The target was a protein from a viral metagenome, annotated as containing a prolyl 4-hydroxylase alpha subunit Fe(II)/2-oxoglutarate dioxygenase domain.

Target sequence: MKLHTAMYSFTLNTPYVTEVFRNTHILDPNIMDLICNCEKKDKREHIMYEYKIKDNDDQINFIKDVASGFLEFKNYKHNEKEWYMDIIRYNLDDETEPVDSGLAWHCENDQSDNLELVTVLMYLRIDDTIKDGNLGYIDSHGIKQLINIEPGTIIIMDGRVEHCPQNPIGTGTRDLIAVSFSVY

Starting minibinder, 68 residues: MKKLTKEQKELLEFIAKQAEAYSKLYNIIKDRAKRNGLDGNGSAQYLLSSFEKQIESFDEQAEEVLSQ

Predicted complex (target, then binder):
Amino acid sequence: MKLHTAMYSFTLNTPYVTEVFRNTHILDPNIMDLICNCEKKDKREHIMYEYKIKDNDDQINFIKDVASGFLEFKNYKHNEKEWYMDIIRYNLDDETEPVDSGLAWHCENDQSDNLELVTVLMYLRIDDTIKDGNLGYIDSHGIKQLINIEPGTIIIMDGRVEHCPQNPIGTGTRDLIAVSFSVY
Amino acid sequence: MKKLTKEQKELLEFIAKQAEAYSKLYNIIKDRAKRNGLDGNGSAQYLLSSFEKQIESFDEQAEEVLSQ
């Protein structure tokens, strides 16, 4: 294991992006295939979204509870009953053109300077034949920054952070899960 | 006594901070899994094993810094 890879698991010292964890694999990749057998919610050709809140789905509730654990680690007071989850799978097939994520620069907060939401982003499987798809954000000085995304990257993001997922390109499967909680 | 360079001291300090953060998070997740009746669940065991491997890797990294 290389020292430089392990040392990138550190706290960002800004009020906007709280923590980035590396090599943190929350699911066996085969379990993601079972989760993604649910109905598509989005019609975009290369993206599969699943926006289901199922109180009795053991895998979904486990993932939500893991996200709660990350918020507990950062001392965020959050409502464990007011949350939503985006499950996103890119299926890229022989494209030389980046796949449009459909997400422009945005914040999860509703036009407020007050913290209202915190999101836990969990990047799971990313086939090595896929490139780009890193996460752009605006730092506390108003400068665009880029978080390099690898399998097992977990990001705890303050809902006031303006960010934009970059478009991935290549062939294969790219998976992420985002869990957002109301915070107080 | 072997004298550590400034760079070695900084690397060891960073590794220790990472190990502390991962160990704290590991315990939080483990305690939550137990509270929710998931301490025998395959997904919970997979995640906790991932944390254990990462925590063990910090020991290996520290040893590598000291061997230079």
């Amino acid at each position: 294991m290389k020292l430089h890879t392990a040392m990138y698991s550190f706290t960002l010292n800004t009020p906007y992006v709280t923590e980035v964890f590396r090599n943190t694999h929350i699911l066996d990749p085969n379990i993601m295939d079972l989760i993604c057998n649910c109905e598509k919610k989005d019609k975009r050709e290369h993206i599969m979204y699943e926006y289901k809140i199922k109180d009795n789905d053991d895998q979904i509730n486990f993932i939500k509870d893991v996200a709660s654990g990350f918020l507990e680690f950062k001392n965020y007071k959050h409502n464990e009953k007011e949350w939503y989850m985006d499950i996103i799978r890119y299926n890229l097939d022989d494209e030389t053109e980046p796949v449009d994520s459909g997400l422009a620069w945005h914040c999860e907060n509703d036009q407020s300077d007050n913290l209202e939401l915190v999101t836990v982003l969990m990047y799971l499987r990313i086939d090595d034949t896929i490139k780009d798809g890193n996460l752009g954000y605006i730092d506390s000085h108003g400068i665009k920054q880029l978080i390099n995304i690898e399998p097992g990257t977990i990001i705890i993001m303050d809902g006031r952070v303006e960010h934009c997922p970059q478009n991935p390109i290549g062939t294969g499967t790219r998976d992420l899960i985002a869990v957002s909680f109301s915070v107080y | 006594m072997k004298k550590l360079t400034k760079e070695q001291k900084e690397l060891l300090e960073f590794i220790a901070k990472q190990a502390e953060a991962y160990s704290k998070l590991y315990n939080i997740i483990k305690d939550r899994a137990k509270r929710n009746g998931l301490d025998g669940n395959g997904s919970a065991q997979y995640l906790l094993s991932s944390f254990e491997k990462q925590i063990e890797s910090f020991d290996e990294q520290a040893e590598e810094v000291l061997s230079q």

The site ran along a target helix bearing hydrophobic Phe62, Val66, Phe70 and Phe73 and acidic Asp65 and Glu72, and extended to the stretch from Phe21 to Asp28 and the N-terminal loop. The binder lay against it with two helices. Every structure and effect on binding described here was a computed prediction, and nothing was measured.

## Trial 1: Ala33Phe

Binder Ala33, in the first helix, had no steady contact with the target. Applied to this binder, Ala33Phe was predicted to benefit binding. The new ring lay against target Phe62 and Val66, probably covering hydrophobic surface beyond the reach of a methyl group. The variant became the running best.

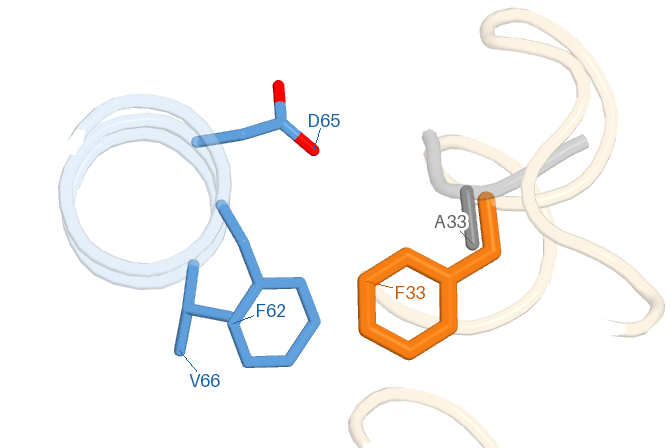
Ala33Phe beside target Phe62, Asp65 and Val66, with the old side chain gray, the new one orange and target residues blue. These views use one predicted model apiece and draw its polar contacts as dashes; the description keeps to bonds found in a majority of the models.

## Trial 2: Arg32Tyr

Binder Arg32, in the first helix, formed salt bridges with target Asp65, Glu72 and Glu80, hydrogen-bonded to the Asp65 backbone and touched Ser68. Arg32Tyr was likely a major setback. The binder could no longer be placed reliably, presumably because a neutral ring could not replace a positive charge among those carboxylates.

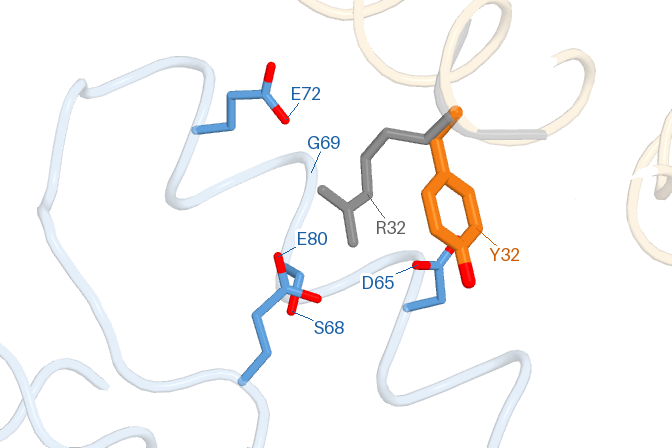
Arg32Tyr, laid onto the earlier pose, with target Asp65, Glu72 and Glu80.

## Trial 3: Ile28Arg

Binder Ile28, a turn earlier, rested against target Gly69, Glu72 and Phe73. The Ile28Arg variant was predicted to show weaker binding than the running best. Arginine kept only Phe73 and made no salt bridge with Glu72. A compact hydrophobic group seemed better suited to the space over the glycine.

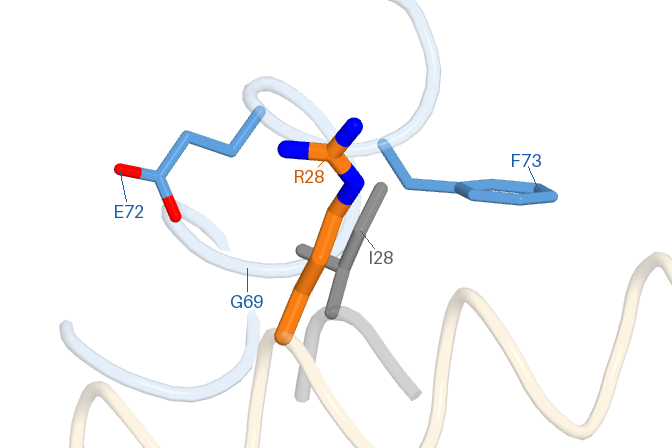
Ile28Arg with target Gly69, Glu72 and Phe73.

## Trial 4: Leu25Trp

Binder Leu25, in the first helix, sat among target Phe21, Phe70 and Phe73. All told, the Leu25Trp variant was predicted to bind more weakly. Tryptophan kept Phe70 and Phe73 but traded Phe21 for Val66, suggesting that its broad, rigid ring fitted this aromatic cluster awkwardly.

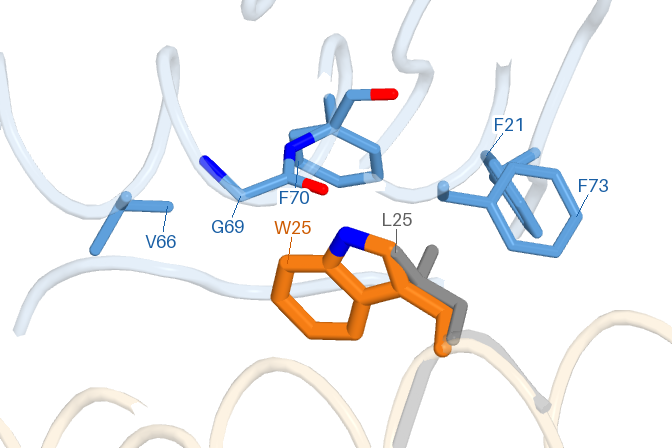
Leu25Trp with target Phe21, Val66, Phe70 and Phe73.

## Trial 5: Tyr46Met

Binder Tyr46, in the second helix, covered target His25, Leu27 and Asp28. Tyr46Met was predicted to be detrimental to binding. Methionine reached only Asp28, probably because a thin chain could not span the loop as the flat ring had.

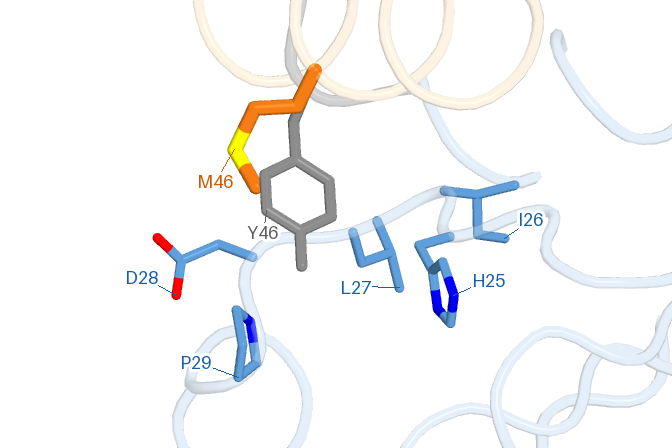
Tyr46Met beside the target loop from His25 to Pro29.

## Trial 6: Asn36Pro

Binder Asn36, at the end of the first helix, hydrogen-bonded to target Asp65. Asn36Pro was likely a setback. Proline made no steady contact, and binder Arg32 lost its bond to the Asp65 backbone. Besides lacking a hydrogen-bond donor, proline may have distorted the end of the helix.

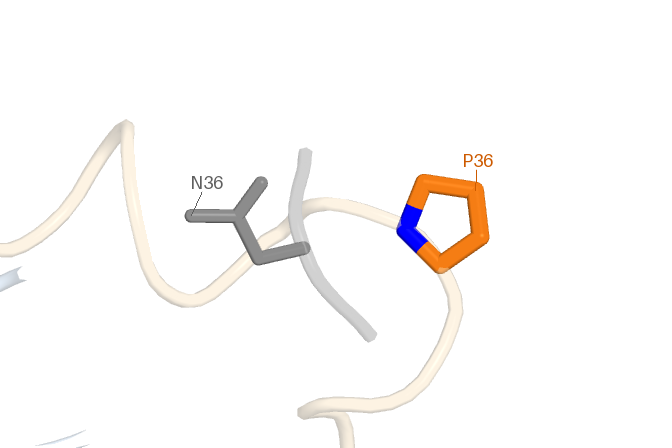
Asn36Pro, with the old binder laid onto the new pose and no target residue near enough to draw.

## Trial 7: Arg32Leu

This change returned to binder Arg32, which bridged target Asp65, Glu72 and Glu80. The Arg32Leu variant was expected to show far weaker binding than the running best. No dependable pose emerged. Leucine favors helices but offers acids no partner, which again pointed to the lost charge and hydrogen bonding.

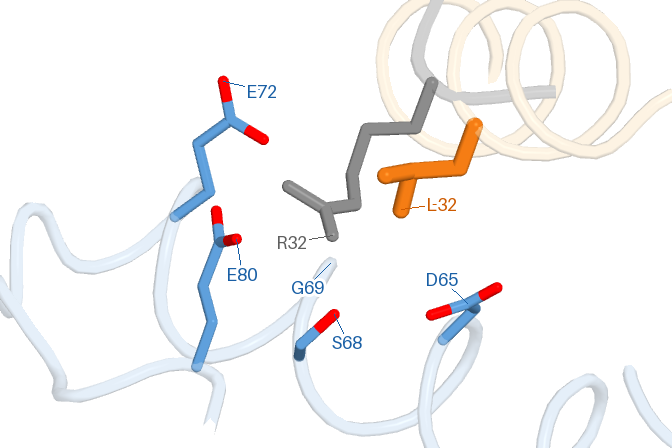
Arg32Leu with target Asp65, Glu72 and Glu80.

## Trial 8: Lys24Gln + Arg35Glu

In the binder's first helix, Lys24 leaned on target Phe73, and Arg35 had paired with target Glu72 since trial 1. Overall, the double variant was expected to bind more weakly. Gln24 still touched Phe73, while Glu35 had no steady partner. Replacing a salt bridge with a like charge was a plausible cause, though neither change was tested alone.

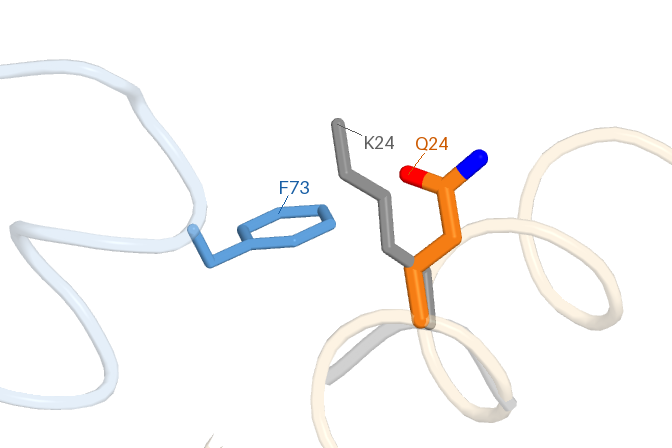
Lys24Gln with target Phe73.

## Trial 9: Leu25Trp + Asn36His

Binder Leu25 contacted target Phe21, Phe70 and Phe73, and binder Asn36 bonded to target Asp65. Together, these changes were predicted to be severely detrimental, leaving the binder's position uncertain. Tryptophan alone had cost less, so histidine probably added to the damage, perhaps by disturbing the bond to Asp65.

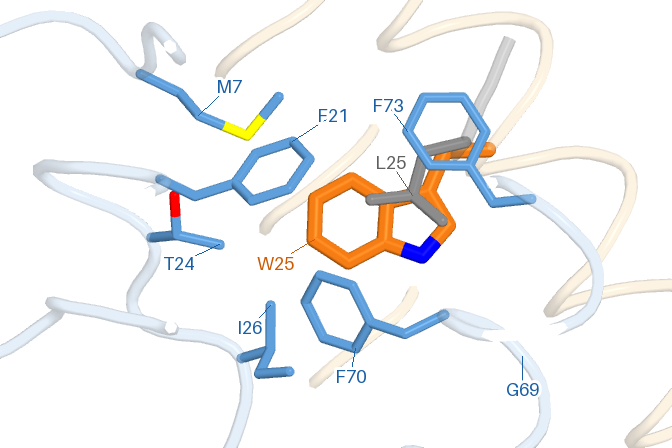
Leu25Trp with target Phe21, Phe70 and Phe73.

## Trial 10: Ala44Met

Binder Ala44, in the second helix, only grazed target Phe62. Ala44Met was likely a wash. Methionine made equally slight contact, so its extra length apparently found little to bury. The change was not kept.

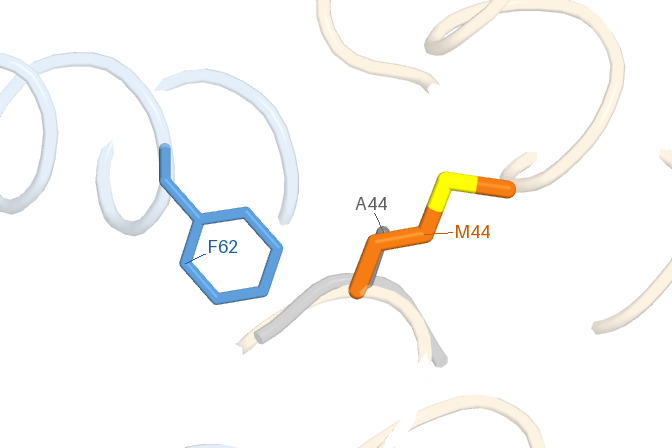
Ala44Met with target Phe62.

## Trial 11: Leu25Met

Binder Leu25 still lay among target Phe21, Phe70 and Phe73. The Leu25Met variant was predicted to show stronger binding than the running best. Methionine kept those partners and added Gly69, while binder Lys24 gained a hydrogen bond to the Phe73 backbone. A flexible, unbranched chain probably settled between the rings better than leucine or tryptophan. This change was carried forward.

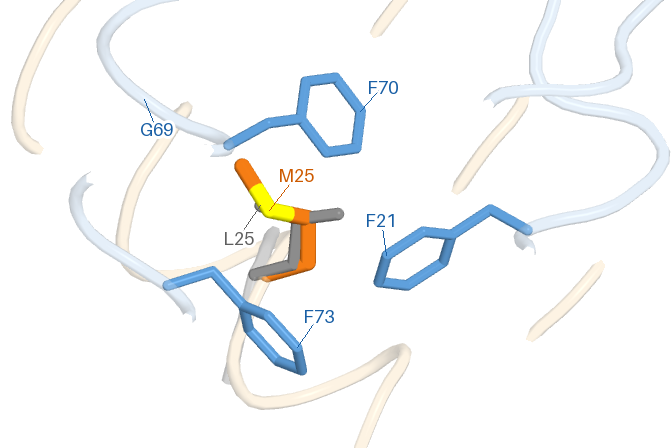
Leu25Met with target Phe21, Gly69, Phe70 and Phe73.

## Trial 12: Arg32Leu

With Met25 in place, binder Arg32 touched target Gly69 as well as Ser68 and its acidic partners. All told, the Arg32Leu variant was predicted to bind far more weakly. Again there was no trustworthy pose, so better packing nearby apparently could not replace the salt bridges.

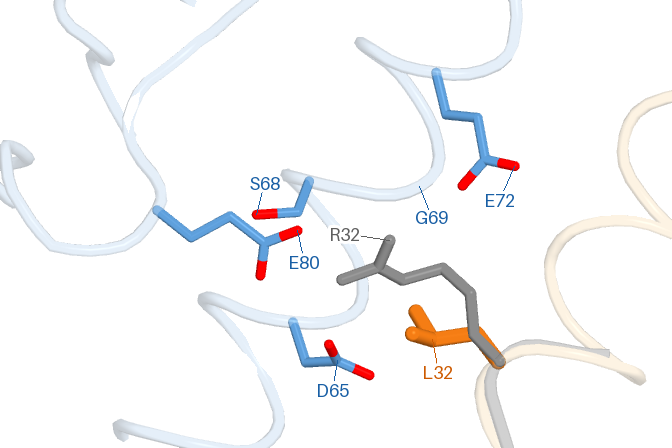
Arg32Leu, laid onto the earlier pose, with target Asp65, Gly69, Glu72 and Glu80.

## Trial 13: Tyr22Leu

Binder Tyr22, in the first helix, lay against target Phe21 and hydrogen-bonded to the backbone of target Arg22. Tyr22Leu was predicted to be highly detrimental to binding. Leucine held no steady contact, the binder shifted, and its Lys24 lost the bond to target Phe73. Removing the polar tip may have released an anchor.

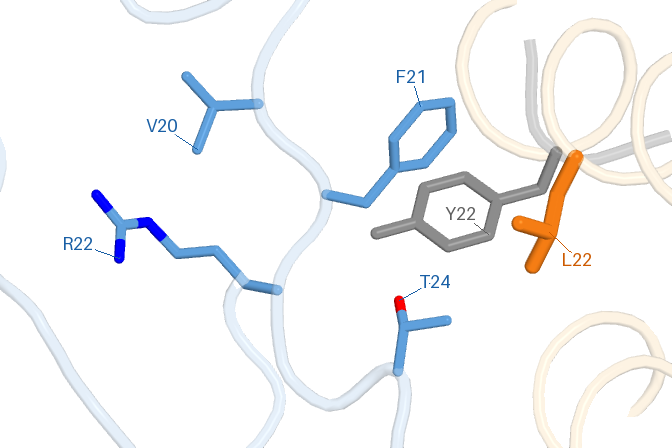
Tyr22Leu with target Phe21, Arg22 and Thr24.

## Trial 14: Tyr22Glu + Asp31Arg

Binder Tyr22 engaged target Phe21 and Arg22, whereas binder Asp31, further along the helix, had no steady contact. The pair was likely an improvement. In a shifted pose, Glu22 hydrogen-bonded to target His25 and the Met7 backbone, Arg31 formed a salt bridge with target Glu72, and binder Met25 moved from target Phe21 to Met7. Both new residues found complementary partners, so the credit could not be divided. Both entered the running best.

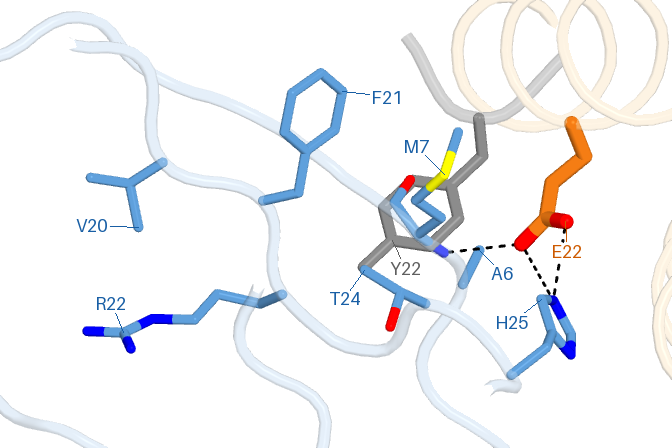
Tyr22Glu with target Met7, Phe21, Arg22 and His25.

## Trial 15: Glu22Phe

Binder Glu22 bonded to target His25 and the Met7 backbone. The Glu22Phe variant was expected to show much weaker binding than the running best. The ring touched target Met7 and Phe21, but the hydrogen bonds vanished and the pose moved. Taken with leucine, this suggested that the position needed hydrogen bonding, which both tyrosine and glutamate supplied.

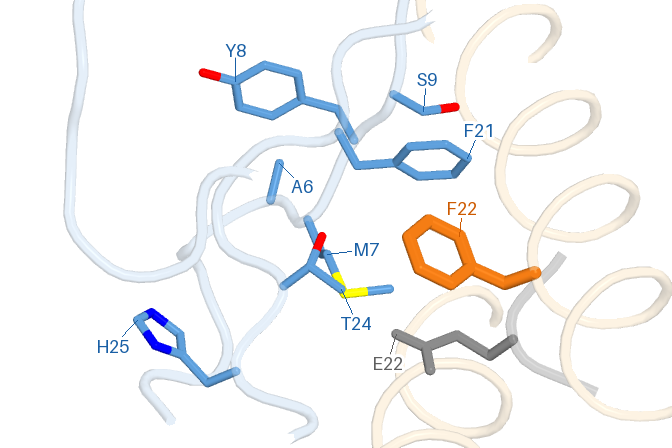
Glu22Phe with target Met7, Phe21 and His25.

## Trial 16: Ile28His + Gln61Glu

Binder Ile28 rested on target Gly69, Glu72 and Phe73, while binder Gln61, in the second helix, just brushed target Lys2. Overall, this variant was modelled to bind far more weakly. His28 hydrogen-bonded to target Glu72 and the Gly69 backbone, and Glu61 paired with target Arg22. But the pose shifted, breaking the bonds from binder Glu22 to target His25 and from binder Lys24 to target Phe73. Those losses may have outweighed the gains, though neither change could be singled out.

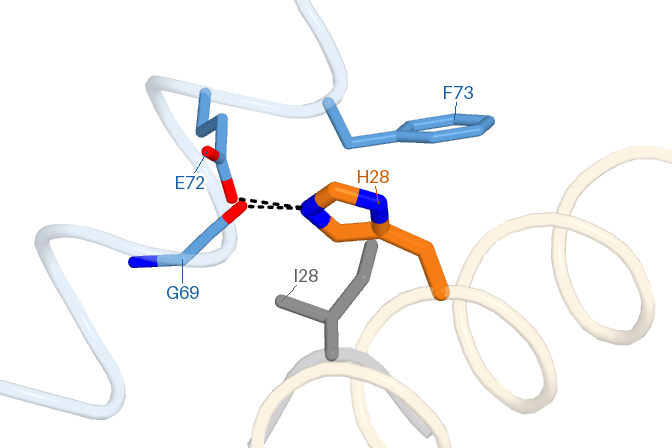
Ile28His with target Gly69, Glu72 and Phe73.

## Trial 17: Leu47Val + Glu60Lys

In the binder's second helix, Leu47 touched target His25 and Phe62, and Glu60 had no steady contact. Applied together, the changes were predicted to be detrimental to binding. Val47 kept Phe62 but exchanged His25 for Ile26, and Lys60 found no partner. Valine's shorter reach and lower helix propensity may have mattered, but the contacts did not settle the cause.

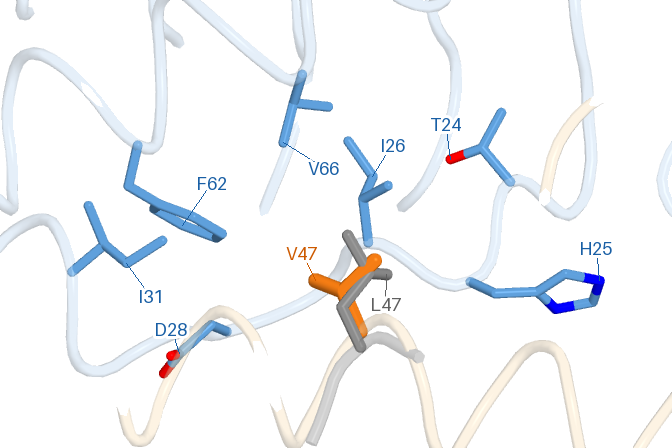
Leu47Val with target His25, Ile26 and Phe62.

## The overall best

The best design came from trial 14 and carried Tyr22Glu + Leu25Met + Asp31Arg + Ala33Phe. It was predicted to bind far better than the start, with a confidently modelled interface.

Final sequence: MKKLTKEQKELLEFIAKQAEAESKMYNIIKRRFKRNGLDGNGSAQYLLSSFEKQIESFDEQAEEVLSQ

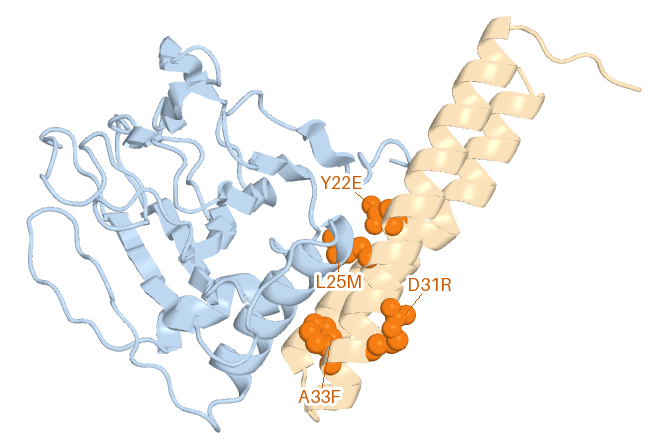
The final complex, with the target pale blue, the binder pale orange and the side chains that differ from the start as orange spheres.

## What this target wants

The predictions favored hydrophobic cover along the target helix, secured by polar contacts. On the binder, that meant Phe33 over target Phe62 and Val66, flexible Met25 against Phe70 and Phe73, and compact Ile28 over Gly69. Binder Arg32 appeared essential opposite the acidic patch around target Glu72 and Glu80, with Arg31 also reaching Glu72 and Asn36 bonding to Asp65. Binder position 22 called for a hydrogen-bonding side chain, ultimately glutamate facing target Met7 and His25. In the second helix, the models preferred keeping Tyr46 beside the target loop and, less certainly, Leu47.

At binder positions, the predictions argued most strongly against losing the arginine at 32 or placing a purely hydrophobic residue at 22. They also disfavored tryptophan at 25, arginine at 28, proline at 36, methionine at 46 and possibly an acid at 35, while extra length at 44 offered no expected gain.